Designing a minibinder against a bacterial cobalamin-binding protein

The target is a bacterial cobalamin-binding protein, with this sequence: MGDEKLLERIEDSVCRFEKGLEMELLPAALDSAPAKEILQALNMGIEKARRLFKKGEYALPDFLLAIDTYRAGVNFFKNRVADADKAARRVVIGVVEGDVHDMGKNIVAAVLEACGFQVTDLGKNIPGDQFLETIRSARPDILALSTMMSTTLEGMKDIIEQVKRDFPETMILVGGAPFDPDLARRIGADGYAENVITIPDETKRVLTVAREKKLLKDTGP

The starting design is a 64-residue minibinder: MLERYLEYLAELFKEGDYEFLAAVAEAIMEESGSDFDPEEFVDNFKNLSPDEFVDAFQNAINSR

Folding the sequences together gives this model.
Amino acid sequence: MGDEKLLERIEDSVCRFEKGLEMELLPAALDSAPAKEILQALNMGIEKARRLFKKGEYALPDFLLAIDTYRAGVNFFKNRVADADKAARRVVIGVVEGDVHDMGKNIVAAVLEACGFQVTDLGKNIPGDQFLETIRSARPDILALSTMMSTTLEGMKDIIEQVKRDFPETMILVGGAPFDPDLARRIGADGYAENVITIPDETKRVLTVAREKKLLKDTGP
Amino acid sequence: MLERYLEYLAELFKEGDYEFLAAVAEAIMEESGSDFDPEEFVDNFKNLSPDEFVDAFQNAINSR
């Protein structure tokens, strides 16, 4: 009764982006419930907010504020319990060199964090060599490249070609104003971030492709 | 619509999470039809108090 009520209040606090209440409830929950159940409550809260957004009952600011509340809850646990699954899928994200528009990239990063990805955000106006060095050291599952400008596409294509050549297990997601499905395919991307709603499913699809590529390589000649 | 978000904007500003604040501000601007640059706005006013920041943001939205 007490544990279930407390967990329900935590779930609701995330969904309704009541971060102050969430932060009051979490210490009490840690004393009285398994960490896994508390994390499940956080996850249920953000998933409920995502459904409200998908139905049009939440606007984008509502969903972003729920994501902020979810992130605060997850960060609370990262500091107070043994590390959870370290095999979490990893993303490197950035805006390509020559482009300083990072609002869309920040939204994508926040959504991916809410889906449980470990996101390394390089920022904006990032040289191609920096992307490649980061991939070499971190070996992420996904490289997400963003631009709002057509003039940066040549440089982005160069990055994609080098990543596909040197790090074929890293999948490539692209997004921004110039992109449609055809351009994303032609530039060599594995996936396309069309909008906030489709990012989780597209990312899962891209990771399925990565798993299949790995299996074929491991069993090939 | 704007009024419901003001306390959350103030909270984000107080926490110093300026990148996420700019993302939320952009989303609010899209809903309201405003066209100023949210990142530039946040950078220009991040030395204000949270209440002063919120007043500046509200004035920028309403001056359209």

All structures and binding outcomes here are predictions, with no affinity measurements behind them.

The first mutant is Y8V/E19S/I28M. In the binder's first helix, Tyr8 rests on the target's Phe17 and Leu65. In its second, Glu19 lies near the target's acidic Asp102 and Asp121, and Ile28 touches the target's Pro61. The combination is predicted to be harmful, and the model cannot place it reliably. Valine may be too short to cover what the tyrosine did, but the three mutations cannot be separated.

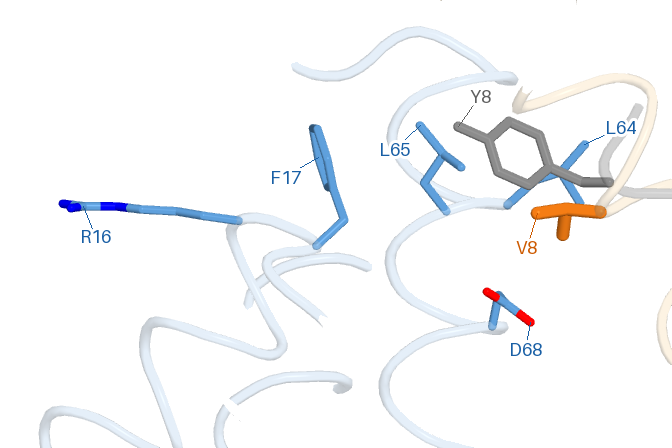
Y8V near the target's Phe17 and Leu65, with the old side chain gray, the new one orange and target residues blue. The close-ups each come from a single predicted structure, whose polar contacts are dashed; the description keeps to bonds found in a majority of the models.

F20K/E39K introduces two lysines. The binder's Phe20, in the second helix, lies against the target's Leu64, Asp68 and Ala110. Its Glu39, in the third, touches Met103 on the target and sits between an attraction to Lys124 and a repulsion from Asp102. This mutant is expected to be a weaker binder than the start. No dependable binding mode emerges, perhaps because a charged chain replaces a ring on a partly hydrophobic surface.

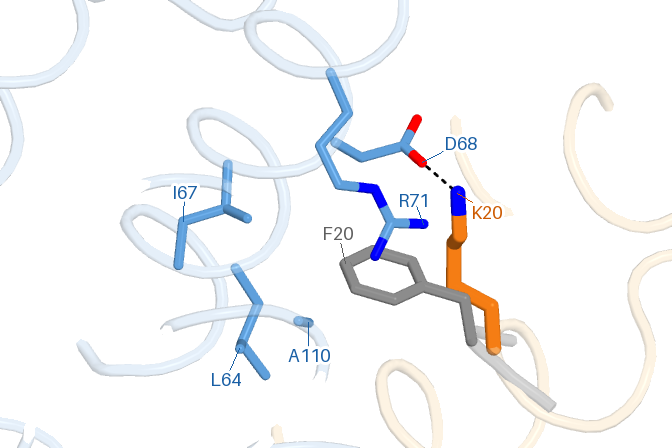
F20K with the target's Leu64, Asp68, Arg71 and Ala110.

E26H changes a second-helix glutamate that leans on the target's Met103. It is predicted to be helpful and becomes the best design so far. Histidine touches the same methionine, so the contacts alone do not explain the gain. A mostly neutral ring may simply be a better neighbour for methionine than a carboxylate.

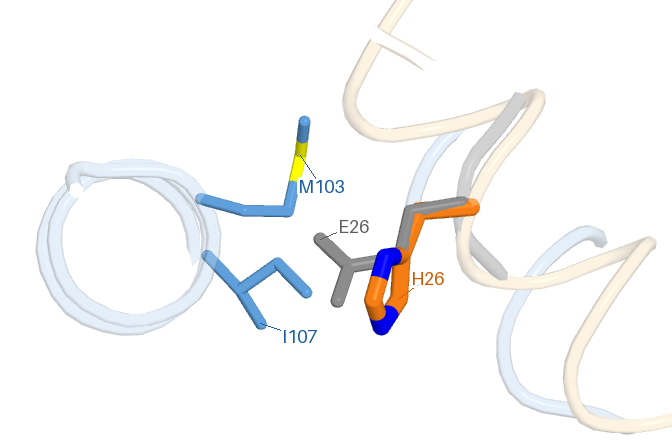
E26H beside the target's Met103 and Ile107.

On that background, L12E replaces a first-helix leucine that only grazes the target's Leu65 and Asp68. The mutation is expected to reduce affinity, and the complex becomes uncertain. An acid near Asp68 could be repelled, or the leucine may help hold the binder's own helices together.

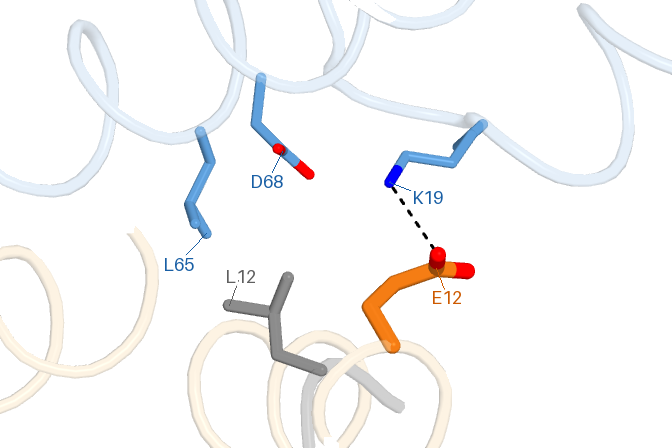
L12E near the target's Lys19, Leu65 and Asp68.

R4Y/Y5V/L12Y alters the same leucine and two residues earlier in its helix. The binder's Arg4 forms a salt bridge with the target's Asp62, while Tyr5 hydrogen-bonds to that aspartate and lies across the target's Pro61 and Leu65. The mutant is expected to be a much weaker binder, with no trustworthy placement. Removing both partners of Asp62 is a plausible cause, although the extra bulk at position 12 may contribute.

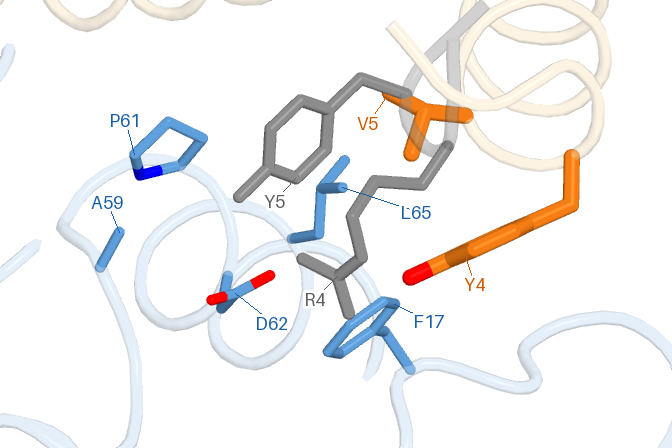
Y5V and R4Y, laid onto the earlier design's pose, near the target's Phe17, Pro61, Asp62 and Leu65.

R4I/F20Y/H26N changes the arginine paired with the target's Asp62, the phenylalanine that now touches its Leu64, Asp68, Arg71 and Ala110, and the histidine on its Met103. Together these are predicted to be harmful. The model settles on no clear complex. Isoleucine cannot make the salt bridge and asparagine offers methionine less surface, so the result says little about tyrosine at position 20.

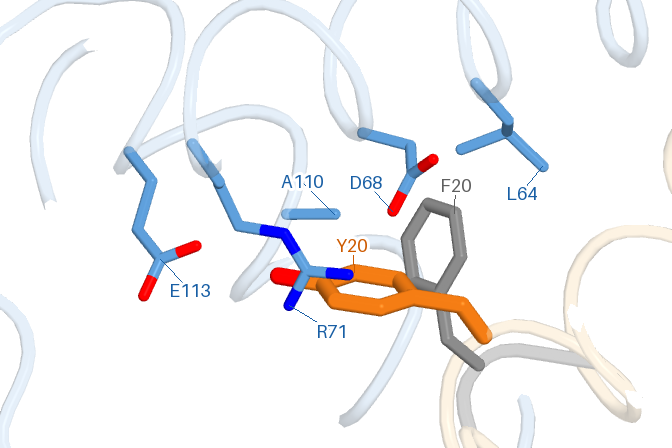
F20Y, laid onto the earlier design's pose, with the target's Leu64, Asp68, Arg71 and Ala110.

A22Y/A27F enlarges two alanines in the second helix. The binder's Ala22 makes only glancing contact with the target's Met103, whereas Ala27 sits against its Leu60 and Pro61. The pair is expected to reduce affinity sharply, and the docking is unreliable. An alanine already touching the target probably has little room to grow, which makes position 27 the likelier culprit, though neither mutation is tested alone.

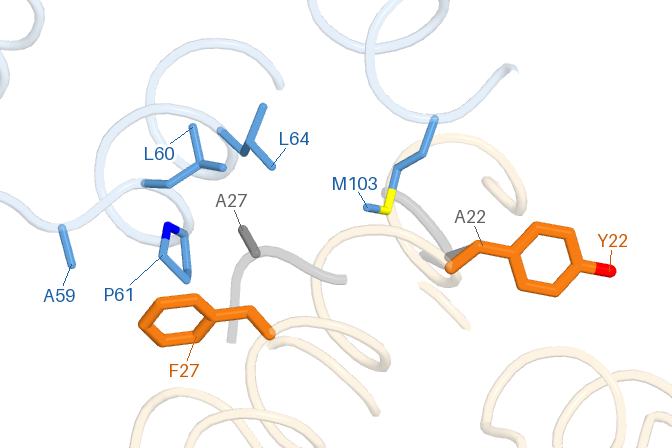
A22Y and A27F near the target's Leu60, Pro61, Leu64 and Met103.

F20Q changes only the ring that lies on the target's Leu64, Asp68, Arg71 and Ala110. A weaker binder is expected, and its position on the target is unresolved. Glutamine is flexible and polar, and presumably cannot replace the broad, flat surface of phenylalanine.

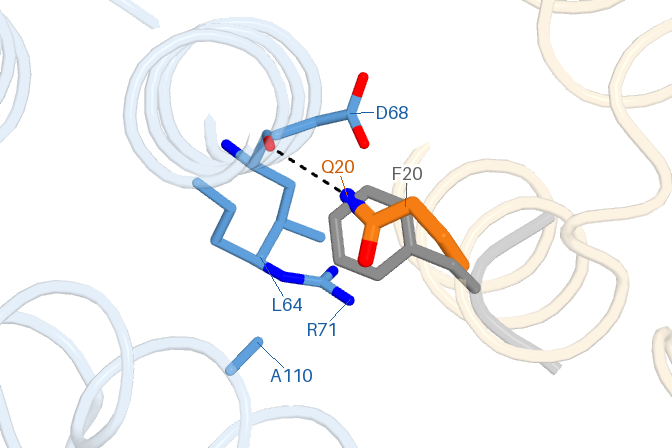
F20Q among the target's Leu64, Asp68, Arg71 and Ala110.

F20Y/A23M changes that ring along with the alanine one turn further on, which just brushes the target's Leu64, Met103 and Ile107. This mutant is expected to enhance affinity greatly and becomes the best design so far. Met23 reaches all three of those target residues and Asn106, apparently filling a hydrophobic space that alanine left open. Tyr20 stays on the target's Leu64, Asp68 and Arg71 and adds a hydrogen bond to the Leu64 backbone. The first helix adjusts too: Arg4 exchanges the target's Asp62 for the backbone of its Arg16, and Tyr8 touches its Lys19 and hydrogen-bonds to its Asp68. This mutant alone cannot apportion the credit.

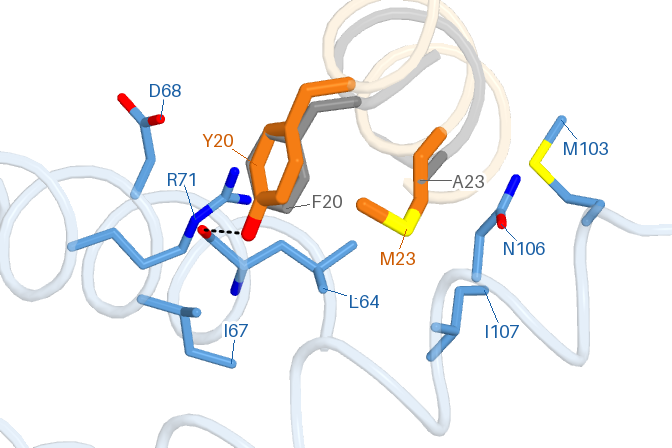
F20Y and A23M with the target's Leu64, Asp68, Arg71, Met103, Asn106 and Ile107.

Y20K/E31W replaces the new tyrosine, with its packing and backbone hydrogen bond, and a second-helix glutamate resting on the target's Ala59 and Pro61. The result is predicted to be harmful. Lys20 forms a salt bridge with the target's Asp68 but leaves Leu64 and Arg71, while Trp31 touches the same residues as the glutamate. The ion pair probably does not repay the lost ring, although tryptophan may carry its own cost.

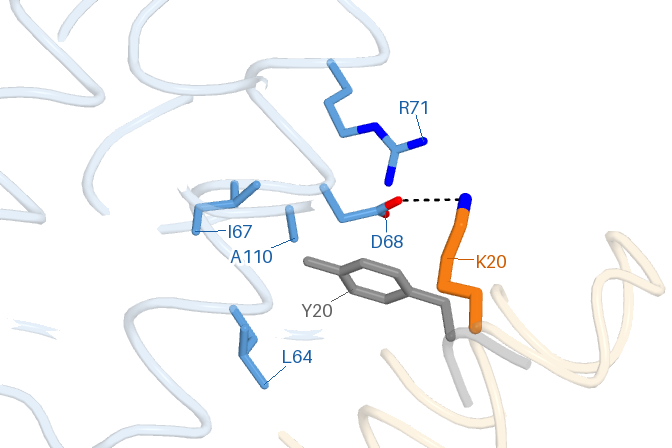
Y20K near the target's Leu64, Asp68 and Arg71.

V24H changes a second-helix valine that sits against the target's Leu65. It is expected to be a far weaker binder, and the model finds no convincing arrangement for it. The position lies amid the hydrophobic contacts, where a larger, polar ring would likely be crowded and short of hydrogen-bond partners.

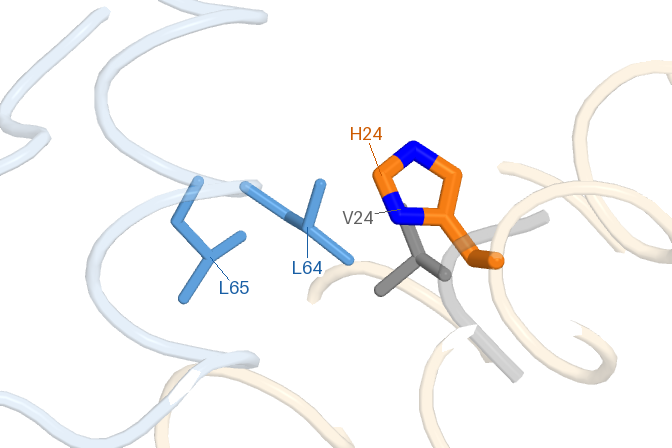
V24H facing the target's Leu64 and Leu65.

Y20Q puts glutamine in place of the tyrosine on the target's Leu64, Asp68 and Arg71, with Met23 present. This is expected to reduce affinity. Gln20 keeps the hydrogen bond to the Leu64 backbone and adds one to Arg71, but no longer packs against either residue. The binder's Tyr8 also loses its newer contacts, and Arg4 returns to the target's Asp62. Hydrogen bonds seem a poor substitute for aromatic packing here.

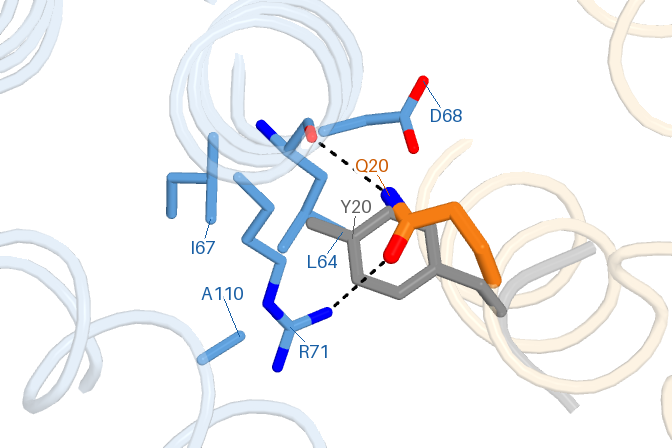
Y20Q with the target's Leu64, Asp68 and Arg71.

Y5N/Y20R removes two tyrosines, one on the target's Pro61, Asp62 and Leu65 and the other on its Leu64, Asp68 and Arg71. The pair is predicted to be very harmful. Asn5 still hydrogen-bonds to Asp62 and touches Leu65, but loses Pro61. Arg20 pairs with Asp68, yet gives up Leu64 and brings positive charge next to Arg71. New contacts from the binder's Met1 to the target's Phe17, Tyr58 and Asp62 evidently do not compensate, and either lost ring could account for much of the damage.

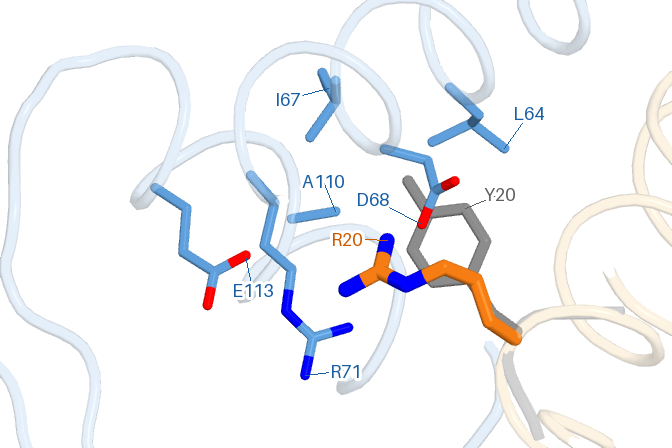
Y20R beside the target's Leu64, Asp68 and Arg71.

Y20F removes just the hydroxyl from the tyrosine that hydrogen-bonds to the backbone of the target's Leu64. It is predicted to be harmless, with no clear gain, so the tyrosine stays. Phe20 lacks the hydrogen bond but covers the target's Leu64, Ile67, Asp68 and Arg71, suggesting that the ring is what counts. This mutant also differs from the E26H design only by A23M, so the methionine appears to supply most of the earlier large gain.

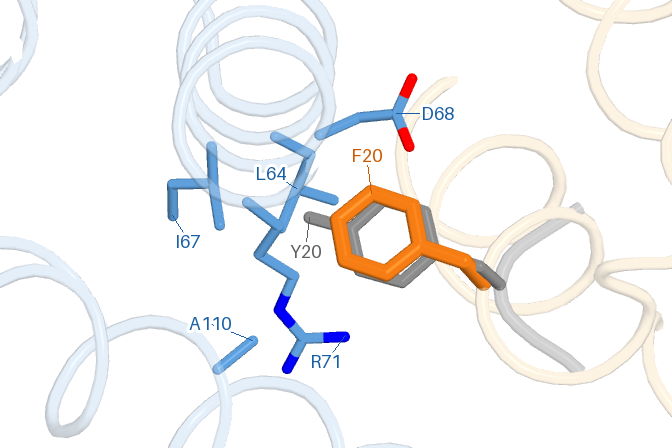
Y20F against the target's Leu64, Ile67, Asp68 and Arg71.

Y5F makes the same chemical change in the first helix, where tyrosine covers the target's Pro61, Asp62 and Leu65 and hydrogen-bonds to Asp62. It is expected to reduce affinity severely. Phe5 keeps the packing but cannot make the hydrogen bond, and the binder's Tyr8 loses contact with the target's Lys19 and Thr69 backbone. This hydroxyl seems important, probably because a charged carboxylate covered by a ring needs a donor in place of the displaced water.

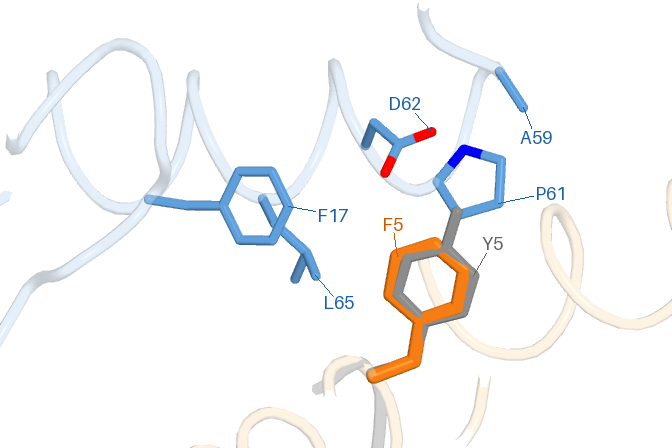
Y5F with the target's Pro61, Asp62 and Leu65.

E11R/E19K/P38A changes one residue in each helix. The binder's Glu11 has no persistent target contact, Glu19 hydrogen-bonds to the target's Asn106 but lies near its Asp102, and Pro38 only skims its Met103. The mutant is expected to be a much stronger binder and becomes the best design so far. The binder's new Lys19 forms a salt bridge with the target's Asp121 and rests on Asn106, despite the nearby positive charge of Lys105. Arg11 touches the target's Lys19, and Ala38 makes no lasting contact. Arg4 regains the target's Asp62, while Tyr8 lets go of its Lys19 and Asp68. Turning repulsion into attraction at position 19 is an appealing explanation, but no mutant isolates it.

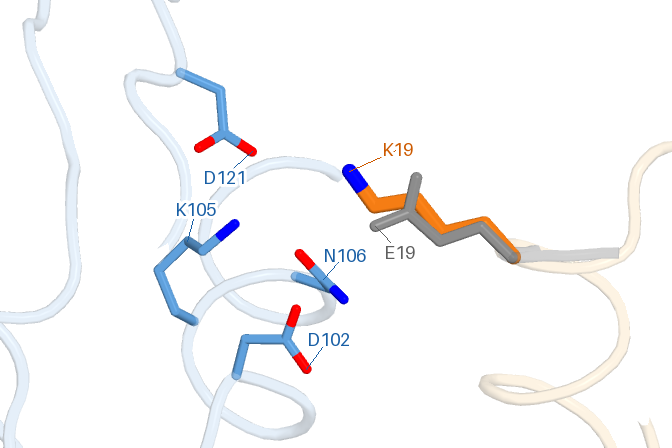
E19K among the target's Asp102, Lys105, Asn106 and Asp121.

I28R replaces the second-helix isoleucine that touches the target's Pro61. This mutation is predicted to be harmful and is not kept. Arg28 still reaches the proline, but the binder's Arg4 and Tyr5 both lose the target's Asp62, with Arg4 moving toward its Arg16 and Phe17. The long, charged side chain may disturb the neighbouring first helix, so the cost is probably indirect.

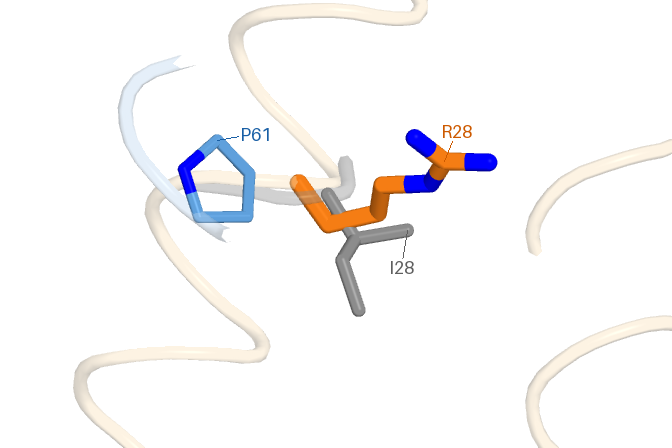
I28R next to the target's Pro61.

The best design overall is the start with E11R/E19K/F20Y/A23M/E26H/P38A. It has a confidently modelled interface and is expected to be a much stronger binder than the start.

Its sequence is: MLERYLEYLARLFKEGDYKYLAMVAHAIMEESGSDFDAEEFVDNFKNLSPDEFVDAFQNAINSR

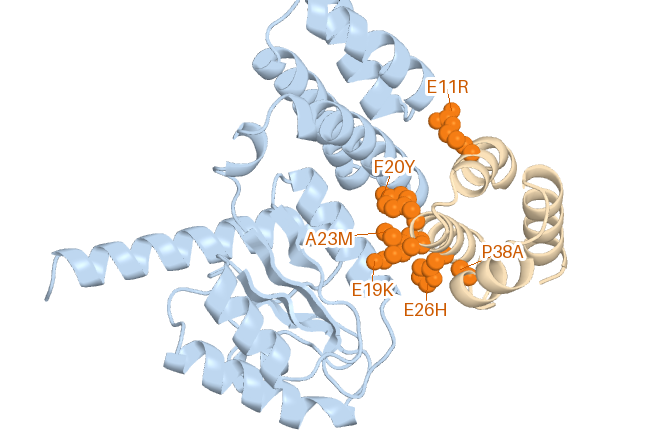
The final complex, with the target pale blue, the binder pale orange and the side chains that differ from the start as orange spheres.

For this target, the predictions favor a binder that covers the hydrophobic surface formed by Pro61, Leu64, Leu65, Met103 and Ile107. In the binder's second helix, that means methionine at position 23 reaching toward Met103 and Ile107, and an aromatic ring at 20, either tyrosine or phenylalanine. Histidine is preferred to glutamate at 26. Compact, nonpolar residues are best kept at 24, 27 and 28.

In the first helix, the predictions favor tyrosine at 5, with its ring on the target's Pro61 and Leu65 and its hydroxyl on Asp62. Arg4 and Tyr8 are worth retaining, though they were changed only alongside other residues. The same caution applies to lysine at binder position 19, which faces the target's Asp121 and came in with Arg11 and Ala38.

The changes to avoid are losing the hydroxyl at 5, placing an acid at 12, histidine at 24 or arginine at 28, and putting large rings at 22 and 27 together. At position 20, every flexible polar or charged replacement belongs to a mutant predicted to bind more weakly, even when it makes a new salt bridge or hydrogen bond.